Designing a minibinder against the ribonuclease P protein component

The binder covered a strongly basic surface of the ribonuclease P protein component from an Acidobacteriota bacterium, where arginines and lysines surround the exposed hydrophobic side chains of a β-sheet. The starting minibinder had 82 residues, arranged as an N-terminal loop and two helices. All structures and binding outcomes here were predicted by computation, and none was measured.

Target sequence: MSSRSATNAAANDPCSPSSEPSQAFPKSRRLLRRADFQRVYDGGTKIVGPFFLLFVRRREEEGPCRIGLTASRKVGKAVIRNRAKRLVREAVRRHWDSTPDNCDCIVHFRARVREATFAAIEQTLLETLRRARATLKEA

Starting binder sequence: QEPDDDQDGGGAGTAEGRLQEREFDVIMEAADETYAAEQRVAAEAARASRRRARRLRRRLRRWKRRLWARVQRRMEELRRQQ

Predicted starting complex, target first:
């Protein structure tokens, strides 16, 4: 499944081979620029899960959450890092409603992510997002 | 400026421009320490009285704030050194 894309309506899990393009992780929802990453790392709330940590920072621009993905070489070779990113993108696609509006987030992978199933990654995402929303309300 | 090199939509650049490897290392070590502490406190709090559990979580929050403040200072230092 080299052309794998995320799906909204997979029959079972997000591993469905042919997903609809409207549910991809579009560039408008991605954090891509170095300055944006640095801003989130510098002042963001840090929430640590078993397979990645989530940095979350409120931004001035209104709009949906933007999410950046970061994997160091300690996570593994490029194939392993790209696989982890695809799994998180699929989890995010299935759970956009759980992401905080008006925020920028970074998913910063821990080395253990190479051992994670999709279900474990999905659970980690939901839990860290829940904790992030709780922290943002307290502010 | 450079997009994340491991994202499929990031263009031709690499992730090296976002953070130095030493910056990644600092974050990874702190994340490992944070996760271990959170797991230990969660297990202990689950077996504790309500009052003791609150105390454990408060101590954990303070410890996390100090750890991540130190991480931020280290990140700033690494950025100045390039």
């Amino acid at each position: 499944m080299s052309s794998r894309s995320a799906t909204n309506a997979a029959a079972n899990d997000p591993c469905s081979p042919s997903s609809e393009p409207s549910q991809a992780f579009p560039k408008s929802r991605r954090l891509l620029r170095r300055a944006d990453f640095q801003r989130v790392y510098d002042g963001g709330t840090k929430i640590v899960g078993p397979f990645f940590l989530l940095f979350v920072r409120r931004r001035e621009e209104e709009g949906p959450c933007r999410i950046g993905l970061t994997a160091s070489r300690k996570v593994g070779k490029a194939v392993i890092r790209n696989r982890a990113k695809r799994l998180v993108r699929e989890a995010v696609r299935r759970h956009w409603d759980s992401t905080p509006d008006n925020c920028d987030c970074i998913v910063h992978f821990r080395a253990r992510v190479r051992e994670a199933t999709f279900a474990a990654i999905e659970q980690t995402l939901l839990e860290t997002l829940r904790r992030a929303r709780a922290t943002l309300k307290e502010a | 400026q450079e997009p994340d090199d491991d994202q499929d939509g990031g263009g031709a650049g690499t992730a090296e421009g976002r953070l130095q490897e030493r910056e990644f290392d600092v974050i990874m070590e702190a994340a490992d320490e944070t996760y271990a502490a959170e797991q230990r406190v969660a297990a202990e709090a689950a077996r504790a009285s309500r009052r003791r559990a609150r105390r454990l979580r408060r101590r954990l929050r303070r410890w996390k704030r100090r750890l991540w403040a130190r991480v931020q200072r280290r990140m700033e230092e690494l950025r100045r050194q390039q």

Each design was made from, and compared with, the best one so far, called the reference. Substitutions always refer to the binder, and target residues are labelled as such.

1. The first design combined Gln1Trp, Gly9Glu, Glu21Tyr and Tyr35Val. Gln1 had no steady partner, Gly9 grazed target Arg30, Glu21 lay against target Arg73, and Tyr35 covered target Val48, Gly49, Pro50 and Arg110. The design ranked lower than the start. It could not be placed reliably, perhaps partly because valine is too short to span the tyrosine's patch.

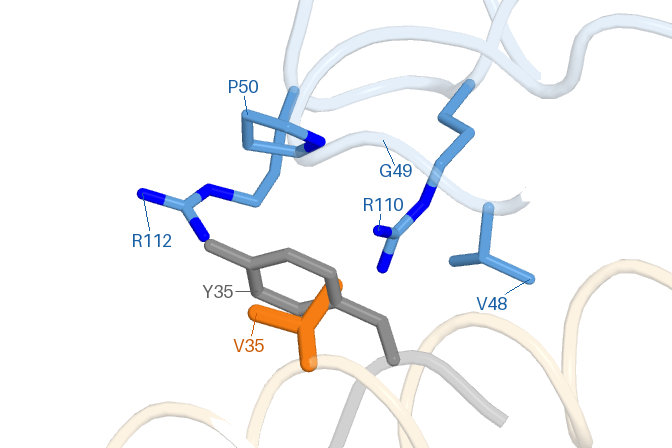
Tyr35Val with target Val48, Gly49, Pro50 and Arg110, showing the old side chain in gray, the new one in orange and target residues in blue. The close-ups each come from a single predicted structure, whose polar contacts are dashed; the text follows the consensus of the predictions, so the two can differ.

2. Asp6Trp, Gly10Ser, Tyr35Leu and Arg79Asn came next. Asp6 and Arg79 had formed salt bridges with target Arg81 and Asp42 respectively, Gly10 brushed target Arg30, and Tyr35 covered the patch around target Pro50. The set was predicted to diminish binding. No dependable pose emerged, and the removal of charge pairs or of the ring could have been responsible.

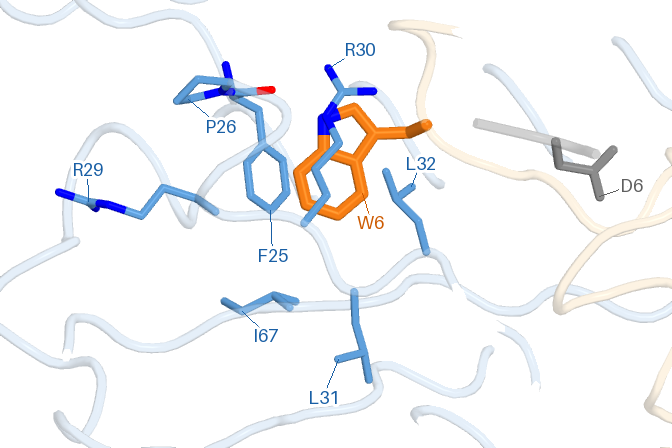
Asp6Trp, overlaid on the reference pose, with target Phe25, Arg30, Leu31 and Leu32.

3. Glu21Asp shortened the side chain resting on target Arg73, and Trp68Glu replaced a ring lying against target Lys46 and Leu53. The pair was expected to hurt. The binder's position became uncertain, plausibly because a carboxylate is a poor partner for leucine, although the shorter acid may also have mattered.

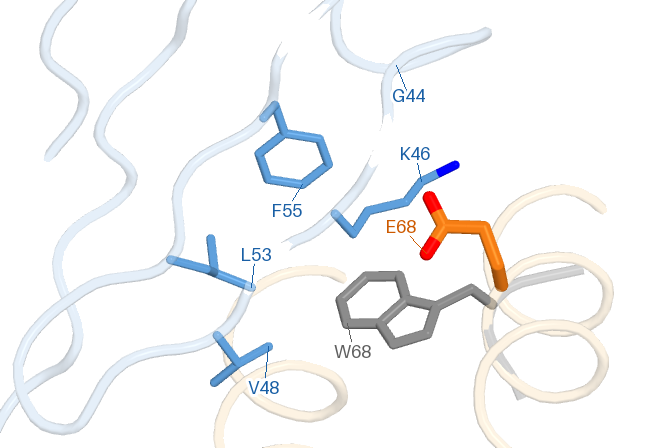
Trp68Glu, overlaid on the reference pose, with target Lys46, Val48, Leu53 and Phe55.

4. This design carried Asp4Ser, Met28Asp, Asp32Glu and Trp68Leu. Asp4 had no lasting contact, Met28 touched target Arg110 and Ala111, Asp32 paired with that same arginine, and Trp68 covered target Lys46 and Leu53. Together they were predicted to destabilize the complex. Without a trustworthy pose, no single substitution could be blamed.

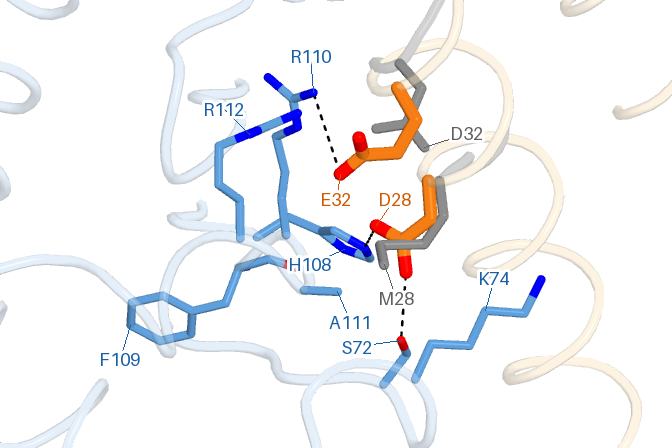
Met28Asp and Asp32Glu with target Ser72, Lys74, His108 and Arg110.

5. Pro3Asp altered a loop residue with no regular partner, while Trp68Leu again replaced the ring on target Lys46 and Leu53. The combination was expected to reduce affinity. Its placement was unresolved, but since only the tryptophan had made steady contact, losing its broad surface seemed the likelier cause.

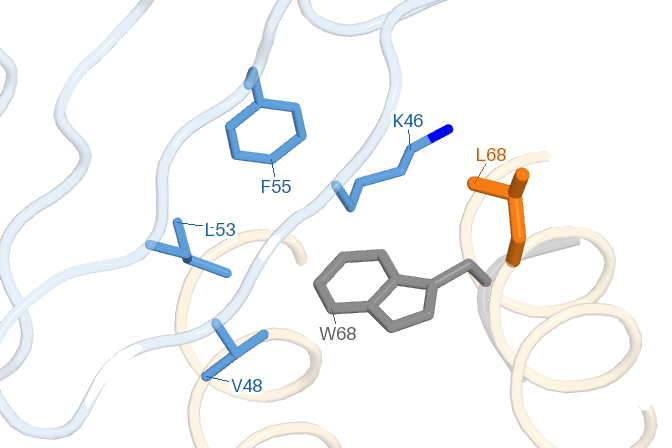
Trp68Leu, overlaid on the reference pose, with target Lys46, Val48, Leu53 and Phe55.

6. Gln1Trp, Arg18Ile, Ala31Glu and Thr34Phe were tried together. Gln1 had been free, Arg18 skimmed target Arg34, and Ala31 and Thr34 sat on target Leu53 and Val48 respectively. The design ranked lower, leaving the start as the reference. No clear pose formed; a charge and a bulky ring may have fitted poorly against the hydrophobic sheet.

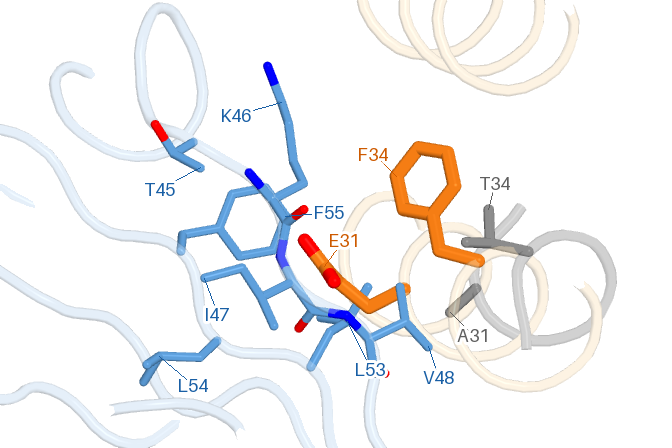
Ala31Glu and Thr34Phe, overlaid on the reference pose, with target Lys46, Val48, Leu53 and Phe55.

7. Asp5Gly, Asp6Thr and Gly9Pro changed the loop, and Asp25Asn changed the first helix. Asp5 and Gly9 had grazed target Lys85 and Arg30, while Asp6 and Asp25 formed salt bridges with target Arg81 and Lys74. The set was predicted to boost binding greatly and became the reference.

In a shifted pose, Gly5 and Gln7 made backbone-to-backbone hydrogen bonds with target Leu69. Thr6 lay against target Leu69 and Lys85, Pro9 brushed target Ala71, and Asn25 hydrogen-bonded to target Ser72. The backbones of Pro3 and Asp4 bonded to target Arg30 and Arg89, and Gln7 reached target Phe37, though Leu19 left target Tyr41. Pairing the loop with a target strand probably outweighed the lost salt bridges, but the credit belonged to the substitutions as a group.

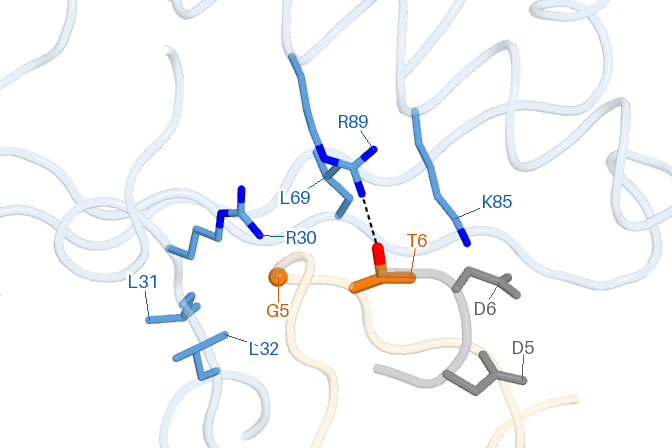
Asp6Thr and Asp5Gly, with the old binder overlaid on the new pose, beside target Arg30, Leu69, Lys85 and Arg89.

8. Thr6Ser, Gln7Leu, Phe24Tyr and Gln72Arg were applied to the new reference. Thr6 had touched target Leu69 and Lys85, and Gln7 lay on target Arg34 and Phe37. Phe24 sat against target Thr70, Ser72 and His108, and Gln72 just reached target Asp42. This design ranked far lower. Leu7 kept the old contacts, but Ser6 left target Leu69 while bonding to target Lys85, and Arg72 found no partner. Tyr24 lacked the former backbone hydrogen bond to target His108, and Glu21 released target Ser72 and Arg73. Several small losses may have added up.

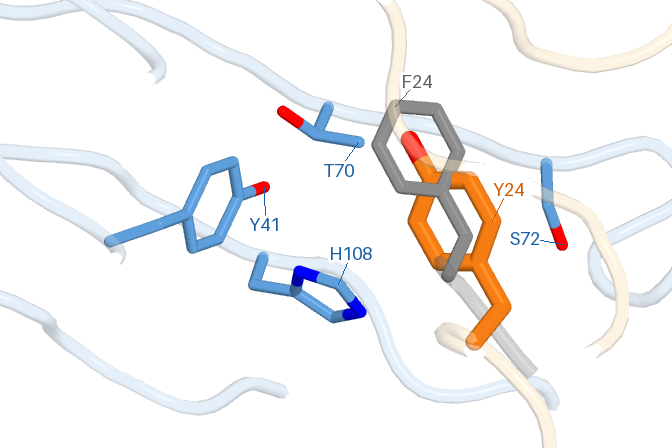
Phe24Tyr with target Tyr41, Thr70, Ser72 and His108.

9. The next set was Pro9Gly, Glu21Asn, Ala31Met and Tyr35His. Pro9 had brushed target Ala71, Glu21 bonded to target Ser72 and Arg73, Ala31 nestled among target Val48, Leu53 and Arg110, and Tyr35 covered the patch around target Pro50. The changes were predicted to destabilize the complex severely. The binder adopted another pose, with Met31 on target Tyr41, Phe55 and His108, His35 at target Lys46 and Leu53, and Gly9 and Asn21 disengaged. Methionine may have been too large for the alanine's space.

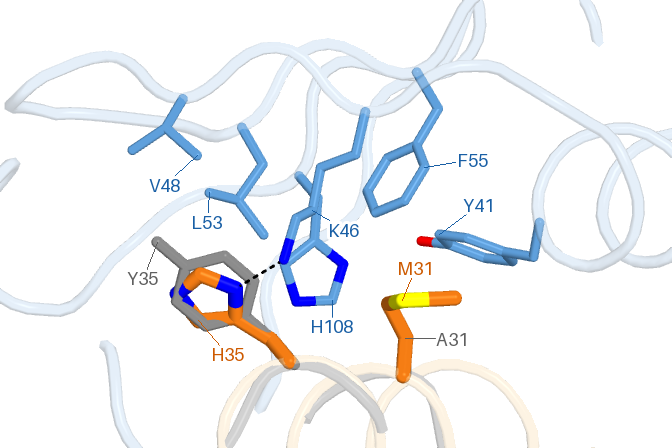
Tyr35His and Ala31Met, with the old binder overlaid on the new pose, beside target Tyr41, Lys46, Leu53, Phe55 and His108.

10. Pro3Gly was paired with Gln20Leu. The Pro3 backbone had bonded to target Arg30, and Gln20 made only glancing contact with target Arg34. The pair was expected to reduce affinity sharply. No reliable pose was found, possibly because glycine loosened a loop that proline had restrained.

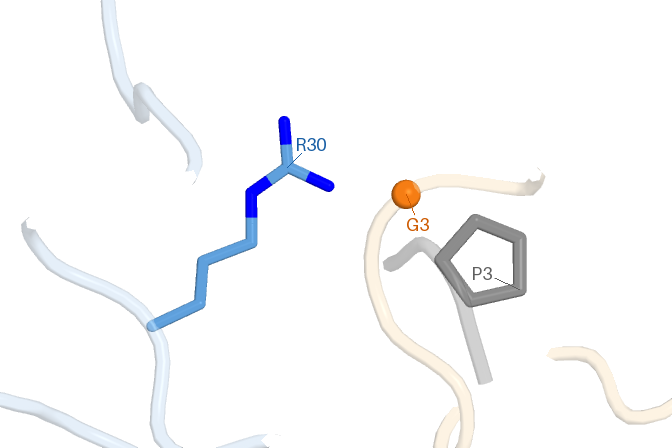
Pro3Gly with target Arg30.

11. Gln7Leu was combined with Ala15Pro. Gln7 had rested on target Arg34 and Phe37 and paired with the backbone of target Leu69, whereas Ala15 had no steady contact. These were expected to hurt badly. The binding position was unclear; proline may have disturbed the first helix, though a cost from leucine could not be excluded.

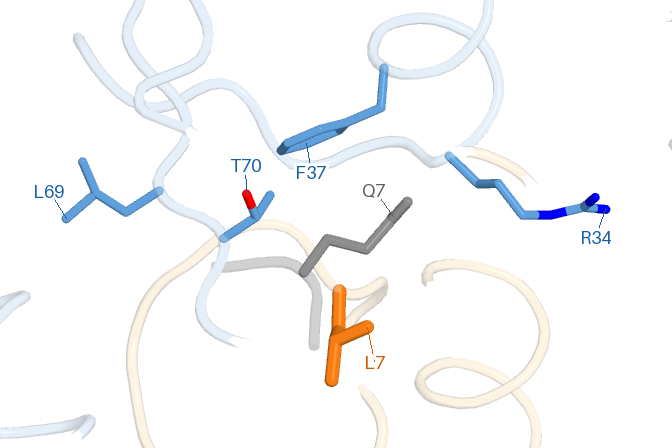
Gln7Leu with target Arg34, Phe37, Leu69 and Thr70.

12. Gly5Phe and Ala31Val enlarged two small residues. Gly5 had paired with the backbone of target Leu69, and Ala31 faced target Val48, Leu53 and Arg110. The design ranked lower. In a different pose, Phe5 lay on target Arg34 and Phe37, and Val31 on target Tyr41, Phe55 and His108. As in design 9, added bulk seemed to displace the binder.

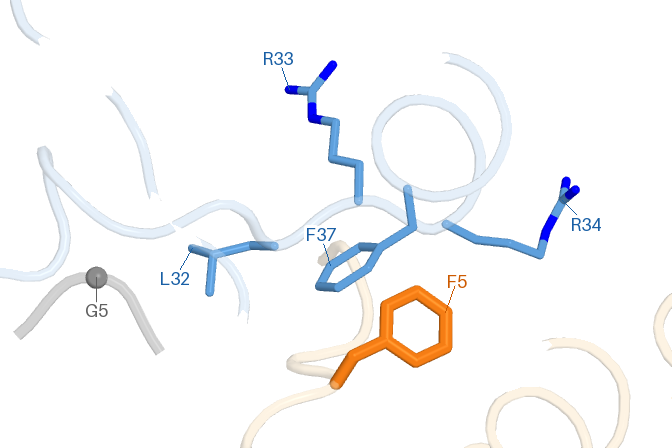
Gly5Phe, with the old binder overlaid on the new pose, beside target Leu32, Arg33, Arg34 and Phe37.

13. Phe24Tyr and Trp68Tyr exchanged aromatic rings. Phe24 had contacted target Thr70, Ser72 and His108, and Trp68 covered target Lys46 and Leu53. The exchange was predicted to diminish binding greatly. No firm pose was available to explain this, but it fitted the earlier losses whenever Trp68 was replaced.

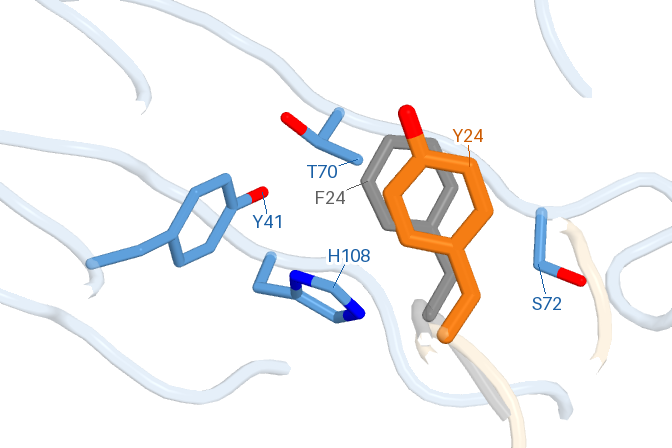
Phe24Tyr, overlaid on the reference pose, with target Tyr41, Thr70, Ser72 and His108.

14. Asp8Glu and Tyr35Trp followed. Asp8 had bridged target Arg81 and Lys85 and bonded to the backbone of target Ala71, while Tyr35 lay across target Val48, Gly49, Pro50 and Arg110. The result ranked far lower. Its pose was uncertain, and because both substitutions kept similar chemistry, side-chain size probably mattered at one site or both.

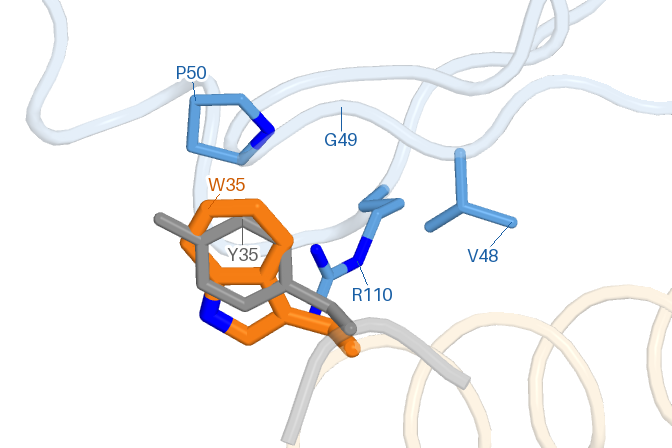
Tyr35Trp with target Val48, Gly49, Pro50 and Arg110.

15. Asp4Trp replaced the salt-bridge partner of target Arg89, and Tyr35Glu replaced the ring beside target Pro50. A large reduction in affinity was expected. The binder settled differently, with Trp4 against target Phe25, Arg30, Leu69 and Arg89, and Glu35 against target Lys46 and Leu53. The new packing apparently could not make up for the lost charge pair and ring.

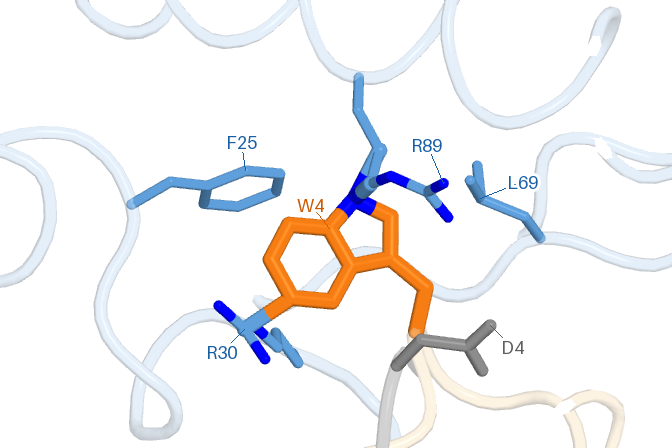
Asp4Trp with target Phe25, Arg30, Leu69 and Arg89.

16. Ala12Leu and Met28Asp were made with design 7 still the reference. Ala12 had no steady partner, and Met28 lay between target Lys74 and Arg110. The pair was predicted to stabilize the complex greatly and was carried forward.

Leu12 leaned on target Arg73, and Asp28 hydrogen-bonded to target Ser72 and His108. Phe24 gained contact with target Ala71 and Met75 with target Tyr41, while Asp4, Glu21 and Phe24 lost hydrogen bonds. A short carboxylate likely suited this polar, basic pocket, and leucine the arginine's nonpolar stem, although neither was tested alone. Met28Asp had also appeared in design 4, where the earlier pose or companions such as Trp68Leu may have masked any benefit.

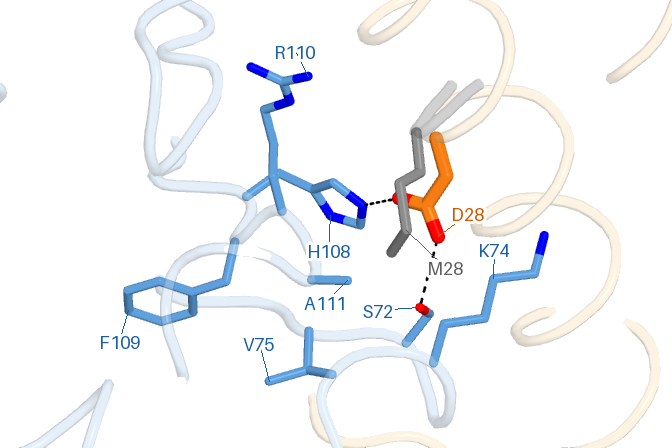
Met28Asp with target Ser72, Lys74, His108 and Arg110.

17. Gln20Leu and Phe24Tyr were tested on this reference. Gln20 had skimmed target Arg34, and Phe24 sat among target Tyr41, Thr70, Ala71, Ser72 and His108. The design ranked about the same and was not adopted. Tyr24 kept those neighbors and Leu20 had no steady contact. Asp4 and Asp8 gained hydrogen bonds to target Arg89 and Ala71, while Met75 left target Tyr41. This tolerance pointed to Pro3Gly and Trp68Tyr as the likelier liabilities in designs 10 and 13, although the reference had since changed.

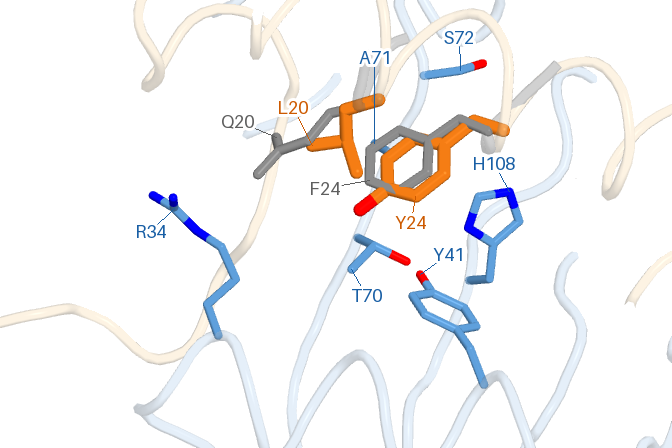
Phe24Tyr and Gln20Leu with target Arg34, Tyr41, Thr70, Ala71, Ser72 and His108.

Design 16 was the best overall and ranked far higher than the start, with a confidently predicted interface. It carried Asp5Gly, Asp6Thr, Gly9Pro, Ala12Leu, Asp25Asn and Met28Asp.

Final binder sequence: QEPDGTQDPGGLGTAEGRLQEREFNVIDEAADETYAAEQRVAAEAARASRRRARRLRRRLRRWKRRLWARVQRRMEELRRQQ

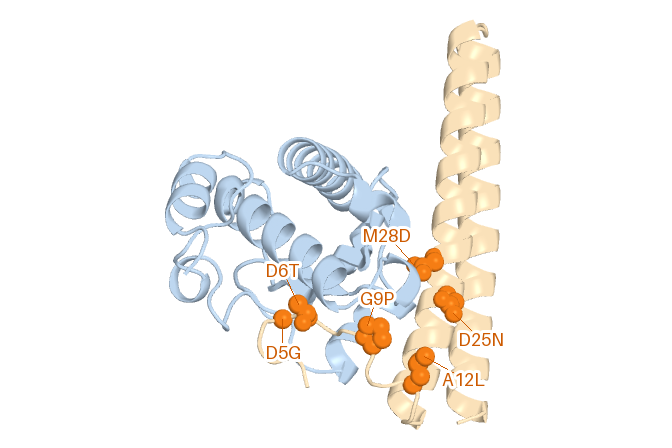
The whole final complex, with the target in pale blue, the binder in pale orange and side chains that differ from the start as orange spheres.

The predictions favored a binder whose loop paired with the backbone of target Leu69 through Gly5 and Gln7, with Thr6 packed alongside. They favored acids placed against specific partners: Asp4 at target Arg89, Asp8 at target Arg81 and Lys85, Asp28 at target Ser72 and His108, and Asp32 at target Arg110. Leu12 and Glu21 held target Arg73, and Arg79 paired with target Asp42.

Across the sheet, the preferred designs had an aromatic ring at binder position 24, hydrophobic Ile27, small Ala31, and the rings of Tyr35 and Trp68. Although substitutions were always tested in groups, the predictions argued against replacing Tyr35 or Trp68, enlarging Gly5 or Ala31, exchanging the loop prolines for glycine, or putting proline into the first helix.